# A nanobody against a Mucilaginibacter yixingensis TonB family protein

The starting design is a 124-residue nanobody that sets all three CDR loops against a TonB family protein from Mucilaginibacter yixingensis.

Target sequence: MGKAQAIKPAAKVNPKNSFTSVVVMHTRAQFPGGSFAMRQFLSDAGRNSVVAHSQHYSGSVNVYFDVDPQGQPTNFKVLQPGLTAAMSNEAIRILKTMPKFTPASYAGKNKVSHWNTFIKF

Starting nanobody: QVQLVESVGGLVQPGDSLRLSCAASGPIDLFNIMAWFRQVPGKEREFVSHIVWSGITYYADSVEGRFTISRDSAKRTVYLQMNTLAPEDTAAYYCAAGFMGIDEGYYPEDYDSWGQGTLVTVSS

Predicted complex (target, then binder):
């Protein structure tokens, strides 16, 4: 883990006012096993979806969720317009099956992180 | 494996514009964010801009209002339109891609794939 640079991107809400170099510890929220594991998890869930098969649905569904300071995925939303209720519920169900993440942290404090991605069915 | 290839940069005069492109090949479906970074020799790579899969964009303060990130409809090519170039914009520019939360993406270590870089020189 490299040293954090000037805190401008990570401290958008409360910037430091000093010219003194400040080392800011920043770690991002992470799915167990990392980015590749997460994409595989979501892709596998989409590919194996019985609901999508029975609906004859194929495509990428735009989704949003938070990862809270305890690492739990929460606040699930489907942002893809034009889905049936069955497909919207299926996308949410898949998101709810995700394991606990390592939460994001800044200066030793866990933070909520916001995610926007897709599930490919 | 995803490969990222930046367009040829160039030598330009202060005030000029230049457009960089970055073409992705392979399974780009792995990623939800594509970005531009730049590096002046002897300094660390610094964030320039990124774009989320959904179209949300973010910019470093030093370039906001002058640079614009965009992508093609197939989401396989990302562009950086650089207007009102100044000598301080001289750097190697790098394309990057990753899969992360949308609060992230401001540090090089957040990204999973990188292009080889392209040199942009703004004469003084």
């Amino acid at each position: 883990m490299g040293k954090a640079q000037a805190i401008k991107p990570a401290a958008k809400v409360n910037p430091k006012n000093s010219f003194t170099s400040v080392v800011v510890m920043h770690t991002r929220a992470q799915f167990p096993g990392g980015s590749f594991a997460m994409r595989q998890f979501l892709s596998d869930a989409g590919r194996n979806s019985v609901v999508a098969h029975s609906q004859h649905y194929s495509g990428s569904v735009n989704v949003y969720f938070d990862v809270d300071p305890q690492g739990q995925p929460t606040n699930f939303k489907v942002l893809q317009p034009g889905l049936t209720a069955a497909m919207s519920n299926e996308a949410i169900r898949i998101l709810k099956t995700m394991p606990k993440f390592t939460p994001a942290s800044y200066a030793g404090k866990n933070k909520v992180s916001h995610w926007n991605t897709f599930i490919k069915f | 494996q995803v490969q990222l290839v930046e367009s040829v940069g160039g030598l330009v005069q202060p005030g000029d514009s230049l457009r960089l492109s970055c073409a992705a090949s392979g399974p780009i479906d792995l990623f939800n964010i594509m970005a531009w970074f730049r590096q002046v020799p002897g300094k660390e790579r610094e964030f320039v801009s990124h774009i989320v899969w959904s179209g949300i964009t973010y910019y470093a303060d030093s370039v906001e209002g002058r640079f614009t990130i965009s992508r093609d409809s197939a989401k396989r090519t990302v562009y950086l339109q650089m207007n009102t170039l100044a000598p301080e914009d001289t750097a190697a520019y790098y394309c990057a891609a990753g899969f992360m939360g949308i609060d992230e993406g401001y540090y090089p270590e957040d990204y999973d794939s990188w292009g080889q870089g392209t040199l942009v020189t703004v004469s003084s």

All structures and binding outcomes here are computed predictions, untested by experiment. Numbering is sequential along each chain and follows no antibody scheme.

CDR1 spans the target's helix at Phe36 and Arg39 and its strand from Asn116 to Lys120. CDR2 meets target Asn62, Asn116 and Phe118. CDR3 reaches the helix, the strand around target His114, and the target's loop at His26 and Arg28. Mutations are always in the nanobody, and each design is built on and compared with the baseline, the best design so far.

## The helix and strand face

The first design, p.Trp53Tyr/p.Phe99Lys/p.Asp103Ser/p.Asp112Asn, alters CDR2 and CDR3. Trp53 rests on target Asn62 and Phe118, Phe99 lies between the target's helix and Trp115, Asp103 hydrogen-bonds to target His114, and Asp112 is peripheral. The set is predicted to render the binder far less potent. No reliable pose emerges, possibly because lysine brings a charge into a partly nonpolar site.

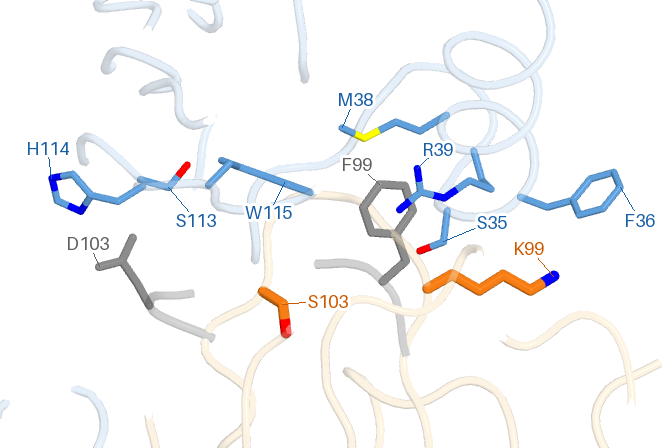
Mutations p.Phe99Lys/p.Asp103Ser are laid onto the baseline pose near target Met38, His114 and Trp115, with old side chains gray, new ones orange and target residues blue. These views use one predicted model apiece and draw its polar contacts as dashes; the text counts only contacts that most of the models share.

In p.Asp29His/p.Asn32Arg/p.Asp112Ile, the outgoing Asp29 forms a salt bridge with target Lys120, Asn32 hydrogen-bonds to the backbone of target Asn116, and Asp112 grazes target Arg28 and Ser35. There is reason to expect much weaker binding. The nanobody cannot be placed with confidence. Removing two acids and adding an arginine plausibly suits this basic surface poorly.

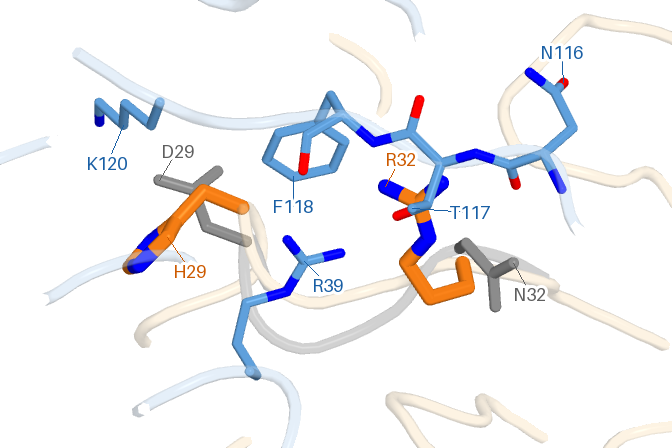
Mutations p.Asp29His/p.Asn32Arg are overlaid on the baseline pose beside target Arg39, Asn116 and Lys120.

The pair p.Phe99His/p.Glu104Ser replaces the ring against target Met38 and Trp115 and the acid hydrogen-bonded to target His26. The prediction, in summary: a large setback. With no dependable pose, lost packing and a lost hydrogen bond remain equally possible causes.

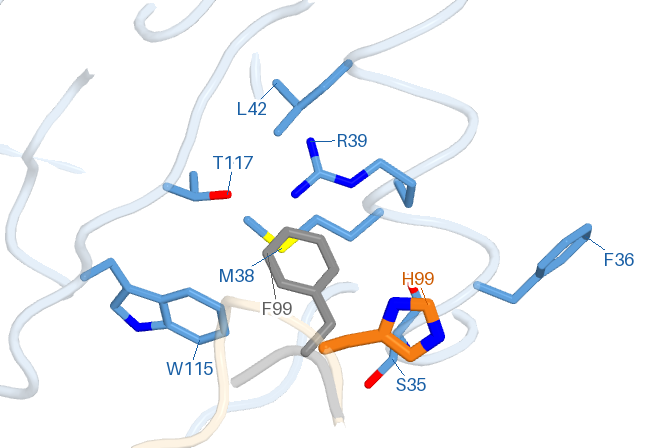
Mutation p.Phe99His is overlaid on the baseline pose among target Ser35, Met38, Arg39 and Trp115.

Design p.Leu30Ile/p.Ser54Gln/p.Ile102Arg/p.Tyr106Arg involves all three loops. Leu30 touches target Phe36 and Arg39, Ser54 hydrogen-bonds to target Asn116, Ile102 pairs backbone to backbone with target His114, and Tyr106 leans on target Pro9. The modelled effect on binding, judged against the baseline, is a large reduction. The pose is uncertain, and the added arginines may be repelled by the target's own.

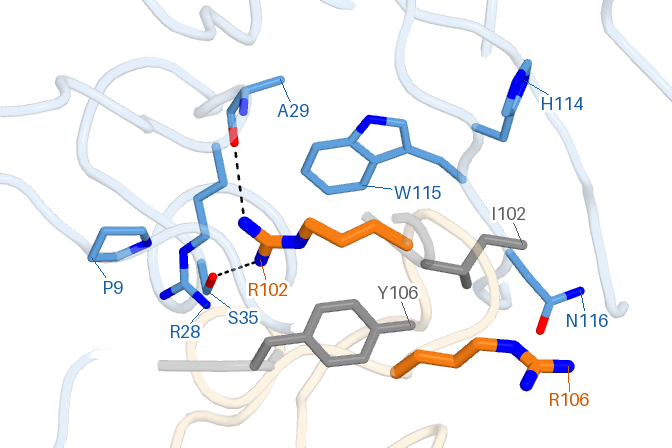
Mutations p.Ile102Arg/p.Tyr106Arg appear with target Pro9, Arg28, His114 and Asn116.

## CDR3 around target Arg28 and His114

In p.Met100Phe/p.Asp110Phe, both original residues only brush target Arg28, with Met100 also near target Trp115. Swapping in the phenylalanines is expected to leave a stronger binder, and this design becomes the baseline.

Phe110 now lies against target His26 and Arg28, while Phe100 stays marginal. The pose shifts, adding contacts from Trp53 and Ile102 to the target strand but losing hydrogen bonds from Asp29 to target Arg39 and from Glu104 to target His26. An aromatic ring suits the flat faces of histidine and arginine, so Phe110 is a plausible contributor, though it is not tested alone.

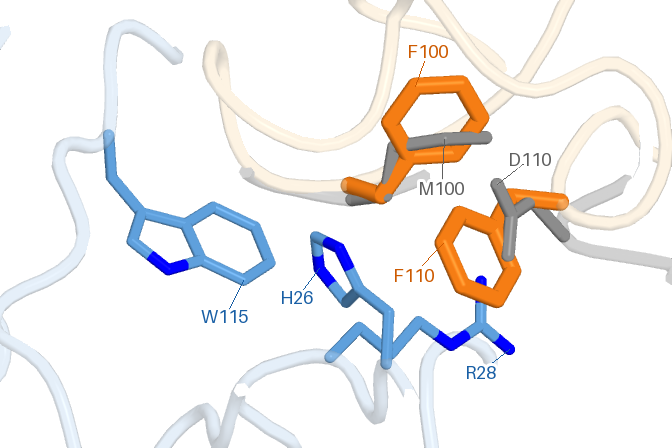
Mutations p.Met100Phe/p.Asp110Phe appear with target His26, Arg28 and Trp115.

Design p.Leu30Thr/p.Gly101Leu changes a leucine resting on target Arg39 and a glycine skimming target His114 and Trp115. In the model, this renders the binder far less potent. No clear pose forms. Position 101 may need glycine's small size or backbone freedom, and threonine also makes position 30 more polar.

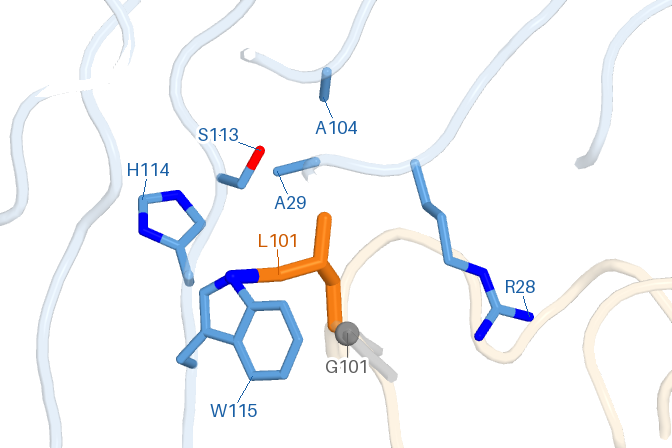
Mutation p.Gly101Leu is shown near target Arg28, His114 and Trp115.

The pair p.Ile102Leu/p.Asp103His alters two residues that hydrogen-bond to target His114, with Ile102 also covering target Trp115 and Asn116. There is reason to expect that it makes binding much weaker. Its placement is unresolved. Isoleucine favors an extended backbone more than leucine does, so strand pairing may suffer, although the histidine could equally be responsible.

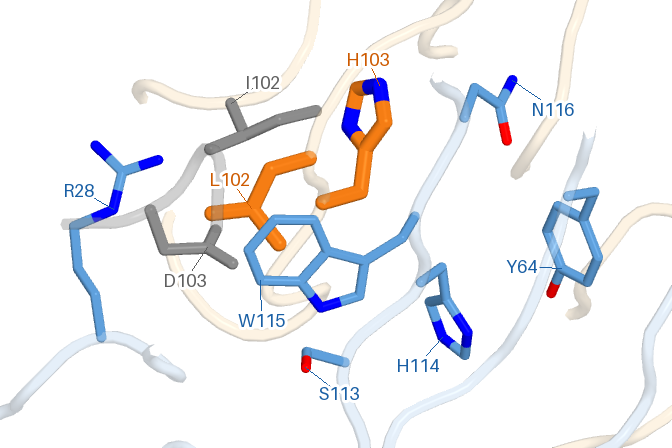
Mutations p.Ile102Leu/p.Asp103His are shown along target Ser113 to Asn116.

In p.Asn32Arg/p.Phe99Tyr/p.Gly101Asn/p.Asp103Asn, Asn32 starts out bonded to the backbone of target Asn116, Phe99 sits against the target helix, and Gly101 and Asp103 lie by target His114. The computed summary: a major setback. No trustworthy pose is found, perhaps because three enlarged residues crowd the approach to the target.

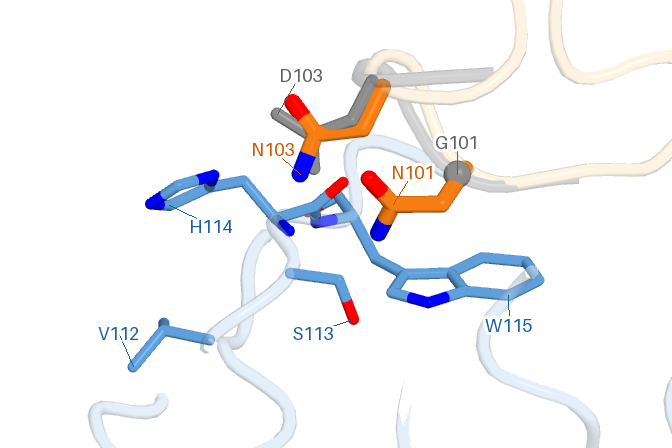
Mutations p.Gly101Asn/p.Asp103Asn are laid onto the baseline pose beside target Val112 to Trp115.

Design p.Leu30Phe/p.Asp103Glu/p.Pro108Met/p.Phe110Gln replaces Leu30 at target Arg39, Asp103 at target His114, Phe110 at target His26 and Arg28, and a proline with no steady partner. Its predicted effect on binding is a steep reduction. The pose is again undefined. Giving up the Phe110 ring may matter, as may loosening CDR3 by removing the proline.

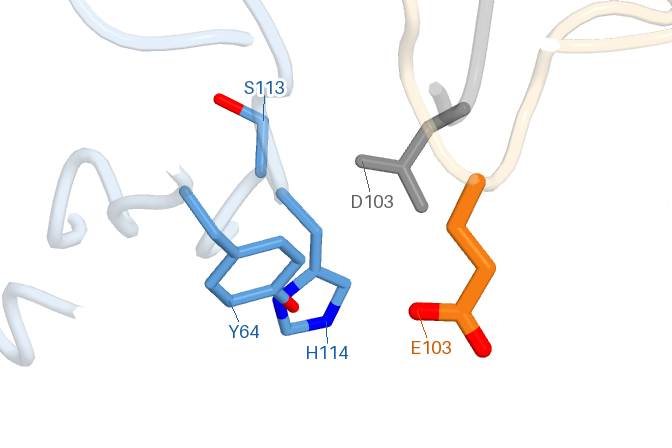
Mutation p.Asp103Glu appears with target Tyr64, Ser113 and His114.

## Around target Phe118 and the helix

In p.Asp29Tyr/p.Phe31Ser/p.Val52His, the old Asp29 pairs with target Lys120, Phe31 grazes target Phe118, and Val52 touches target Asn116. Swapping in these residues is predicted to leave a much weaker binder. Tyr29 still contacts target Phe118 and His52 meets target Asn116, but the salt bridge is gone and Trp53 loses target Asn116. The missing charge pair is a likely cost.

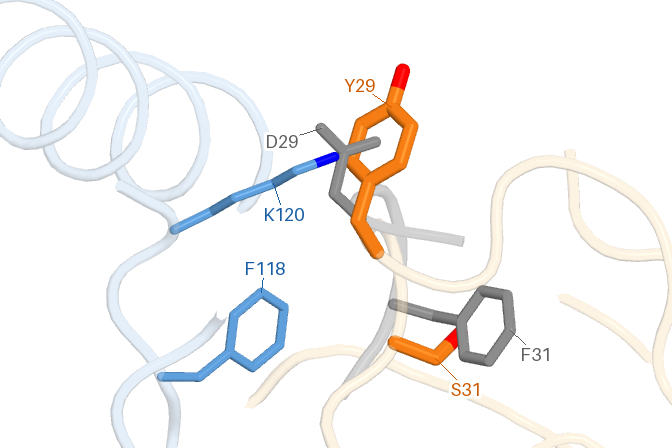
Mutations p.Asp29Tyr/p.Phe31Ser appear with target Phe118 and Lys120.

Design p.Leu30Val/p.Trp53Pro/p.Phe99Gln/p.Phe100Met changes Leu30 on target Arg39, Trp53 across target Asn62 and Asn116 to Phe118, Phe99 on the target helix, and the marginal Phe100. The set is computed to render the binder more potent, and all four mutations enter the baseline.

In a shifted pose, Val30 reaches target Phe36 as well as Arg39, and Pro53 still covers target Asn116 to Phe118. Gln99 makes backbone hydrogen bonds to target Arg28 and Ser35, while Met100 stays peripheral. Glu104 gains hydrogen bonds to target Ala29 and Ser113, and Asp103 loses its bonds to target His114. Smaller side chains may let the loops settle more favorably, but no single mutation can be credited.

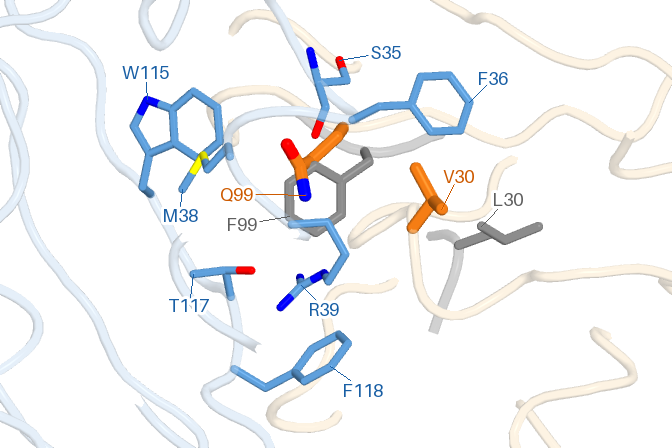
Mutations p.Leu30Val/p.Phe99Gln are shown against target Ser35, Phe36, Met38 and Arg39.

With p.Val30Ser/p.Ser54Arg/p.Ile56Thr, the residues replaced are Val30 on target Phe36 and Arg39, Ser54 hydrogen-bonded to target Asn116, and Ile56, which has no stable contact. There is reason to expect far weaker binding. Ser30 moves from the helix to target Phe118, Arg54 lies on target Asn62 and Phe118 without serine's hydrogen bonds, and Thr56 just reaches target Asn116. Both the lost helix packing and the lost bonds may contribute.

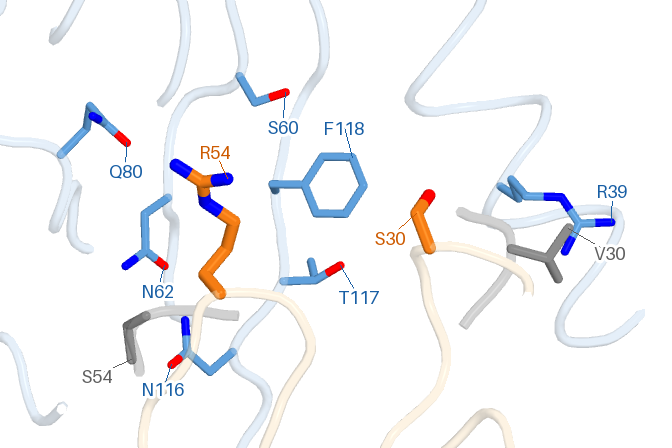
Mutations p.Val30Ser/p.Ser54Arg appear with target Arg39, Asn62, Asn116 and Phe118.

Design p.Val30Phe/p.Phe31Met/p.Ile56Pro changes the same helix-facing valine, Phe31 at the edge of target Phe118, and the unengaged Ile56. The prediction, in summary: a large setback. Phe30 keeps target Arg39 but loses target Phe36, and neither Met31 nor Pro56 finds a partner. Val52 and Pro53 also lose strand contacts, which suggests that bulk at position 30 or altered loop shapes displace the nanobody.

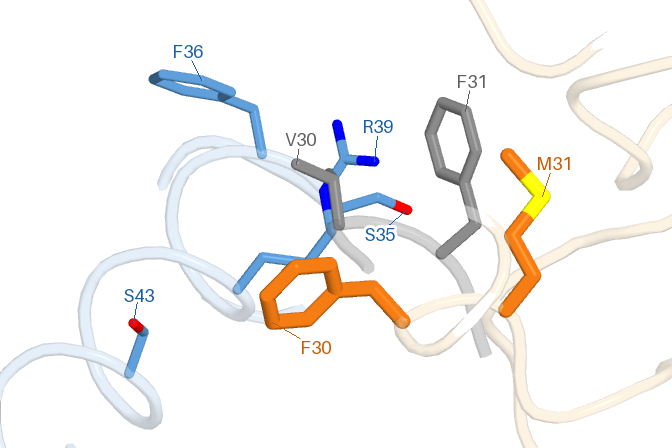
Mutations p.Val30Phe/p.Phe31Met are shown by target Ser35, Phe36, Arg39 and Ser43.

## CDR2 and the far end of CDR3

In p.Pro53Met/p.Ser54Phe/p.Tyr106Asn/p.Tyr107Ala, Pro53 and Ser54 initially hold the strand around target Asn116, Tyr107 touches target His26, and Tyr106 has no lasting contact. The expected effect on binding, against the baseline, is a large reduction. No convincing pose remains. Bulkier CDR2 residues may not fit against the strand, and alanine cannot supply Tyr107's packing surface.

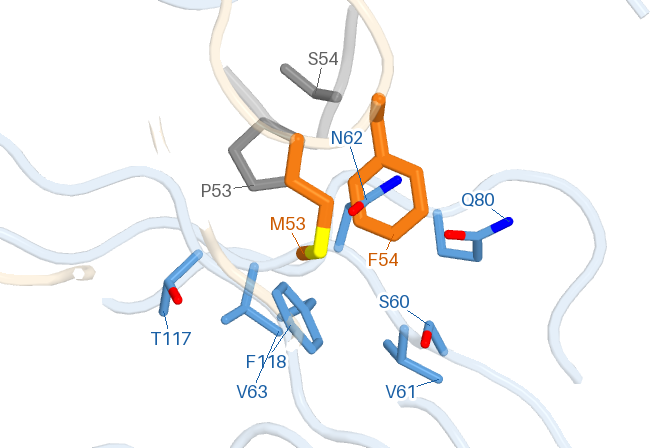
Mutations p.Pro53Met/p.Ser54Phe are overlaid on the baseline pose near target Asn62, Thr117 and Phe118.

Design p.Pro53Gln/p.Ser54Leu/p.Asp112Gln changes that CDR2 pair along with Asp112, which now forms a salt bridge with target Arg28. Swapping these in is predicted to leave a weaker binder. Gln53 keeps the strand packing. Leu54 touches target Asn62 and Leu79 and retains the backbone bond to target Asn116, but lacks serine's side-chain bond. Gln112 trades the salt bridge for a hydrogen bond to target Ser35. These polar losses probably outweigh the new contacts.

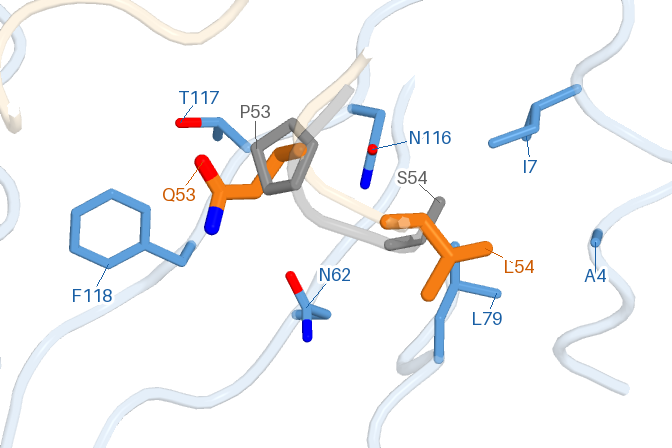
Mutations p.Pro53Gln/p.Ser54Leu appear with target Asn62, Leu79 and Asn116 to Phe118.

In p.Met34Phe/p.Ile56Arg/p.Asp112Glu, only Asp112 starts with a steady partner, target Arg28. The combination is predicted to render the binder more potent and becomes the baseline. The pose shifts, and Glu112 keeps the salt bridge while adding a hydrogen bond to target Ser35. Its extra methylene plausibly lets one acid reach both. Phe34 and Arg56 make no steady target contact, though indirect effects cannot be excluded.

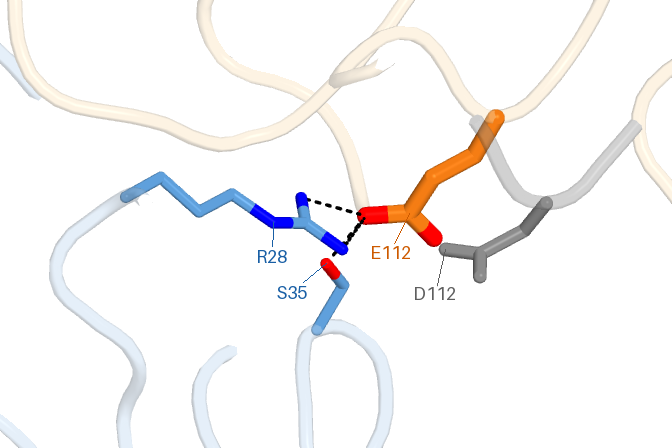
Mutation p.Asp112Glu is shown with target Arg28 and Ser35.

The pair p.Ser54Tyr/p.Glu109Arg replaces residues hydrogen-bonded to target Asn116 and His26, respectively. There is reason to expect that it makes binding weaker. Arg109 still engages target His26, now bonding to its backbone, whereas Tyr54 rests on target Asn62 and gives up the bonds to target Asn116. The ring is probably too large for serine's site, although the charge reversal may also count.

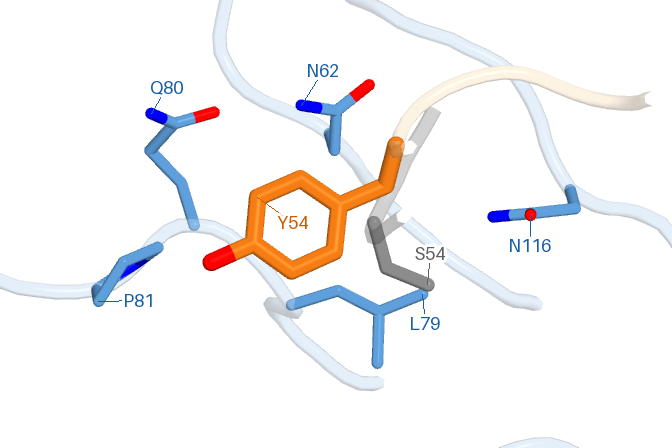
Mutation p.Ser54Tyr appears with target Asn62, Leu79 and Asn116.

## The whole interface

The best design carries p.Leu30Val/p.Met34Phe/p.Trp53Pro/p.Ile56Arg/p.Phe99Gln/p.Asp110Phe/p.Asp112Glu, with position 100 back at methionine. Its interface is confidently modelled, and it is predicted to bind far better than the starting design.

Final nanobody: QVQLVESVGGLVQPGDSLRLSCAASGPIDVFNIFAWFRQVPGKEREFVSHIVPSGRTYYADSVEGRFTISRDSAKRTVYLQMNTLAPEDTAAYYCAAGQMGIDEGYYPEFYESWGQGTLVTVSS

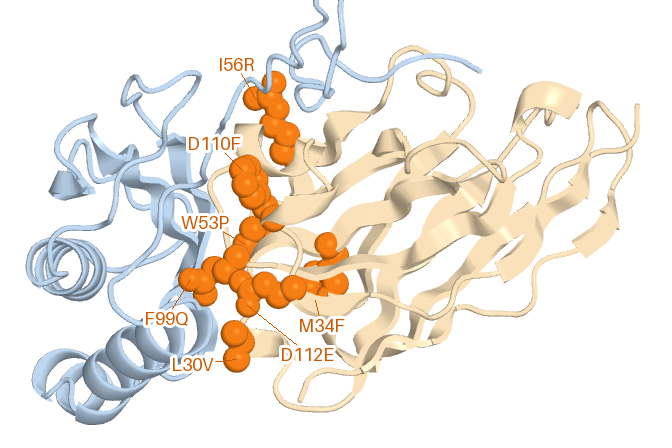
The final complex shows the target in pale blue and the nanobody in pale orange, with side chains that differ from the start as orange spheres.

The predictions favor acids facing the target's basic residues: Asp29 at target Lys120 and Glu112 at target Arg28. They also favor aromatic packing on the target's His26 to Arg28 loop, supplied by Tyr107 and Phe110. At the target helix, a compact nonpolar Val30 fits, and position 99 needs no ring, since glutamine serves there. Along the strand, the preferred arrangement has Ile102 paired with the backbone of target His114, Pro53 packed closely, and small polar Asn32 and Ser54 hydrogen-bonded to target Asn116.

The predictions disfavor designs that enlarge Ser54 or Gly101, remove the acid at 29 or 112, put arginine at 32 or 102, or make position 30 polar or aromatic. Every design replacing Asp103 also fares poorly, which the final contacts do not explain. Because all mutations come in groups, each of these single-position preferences is an inference.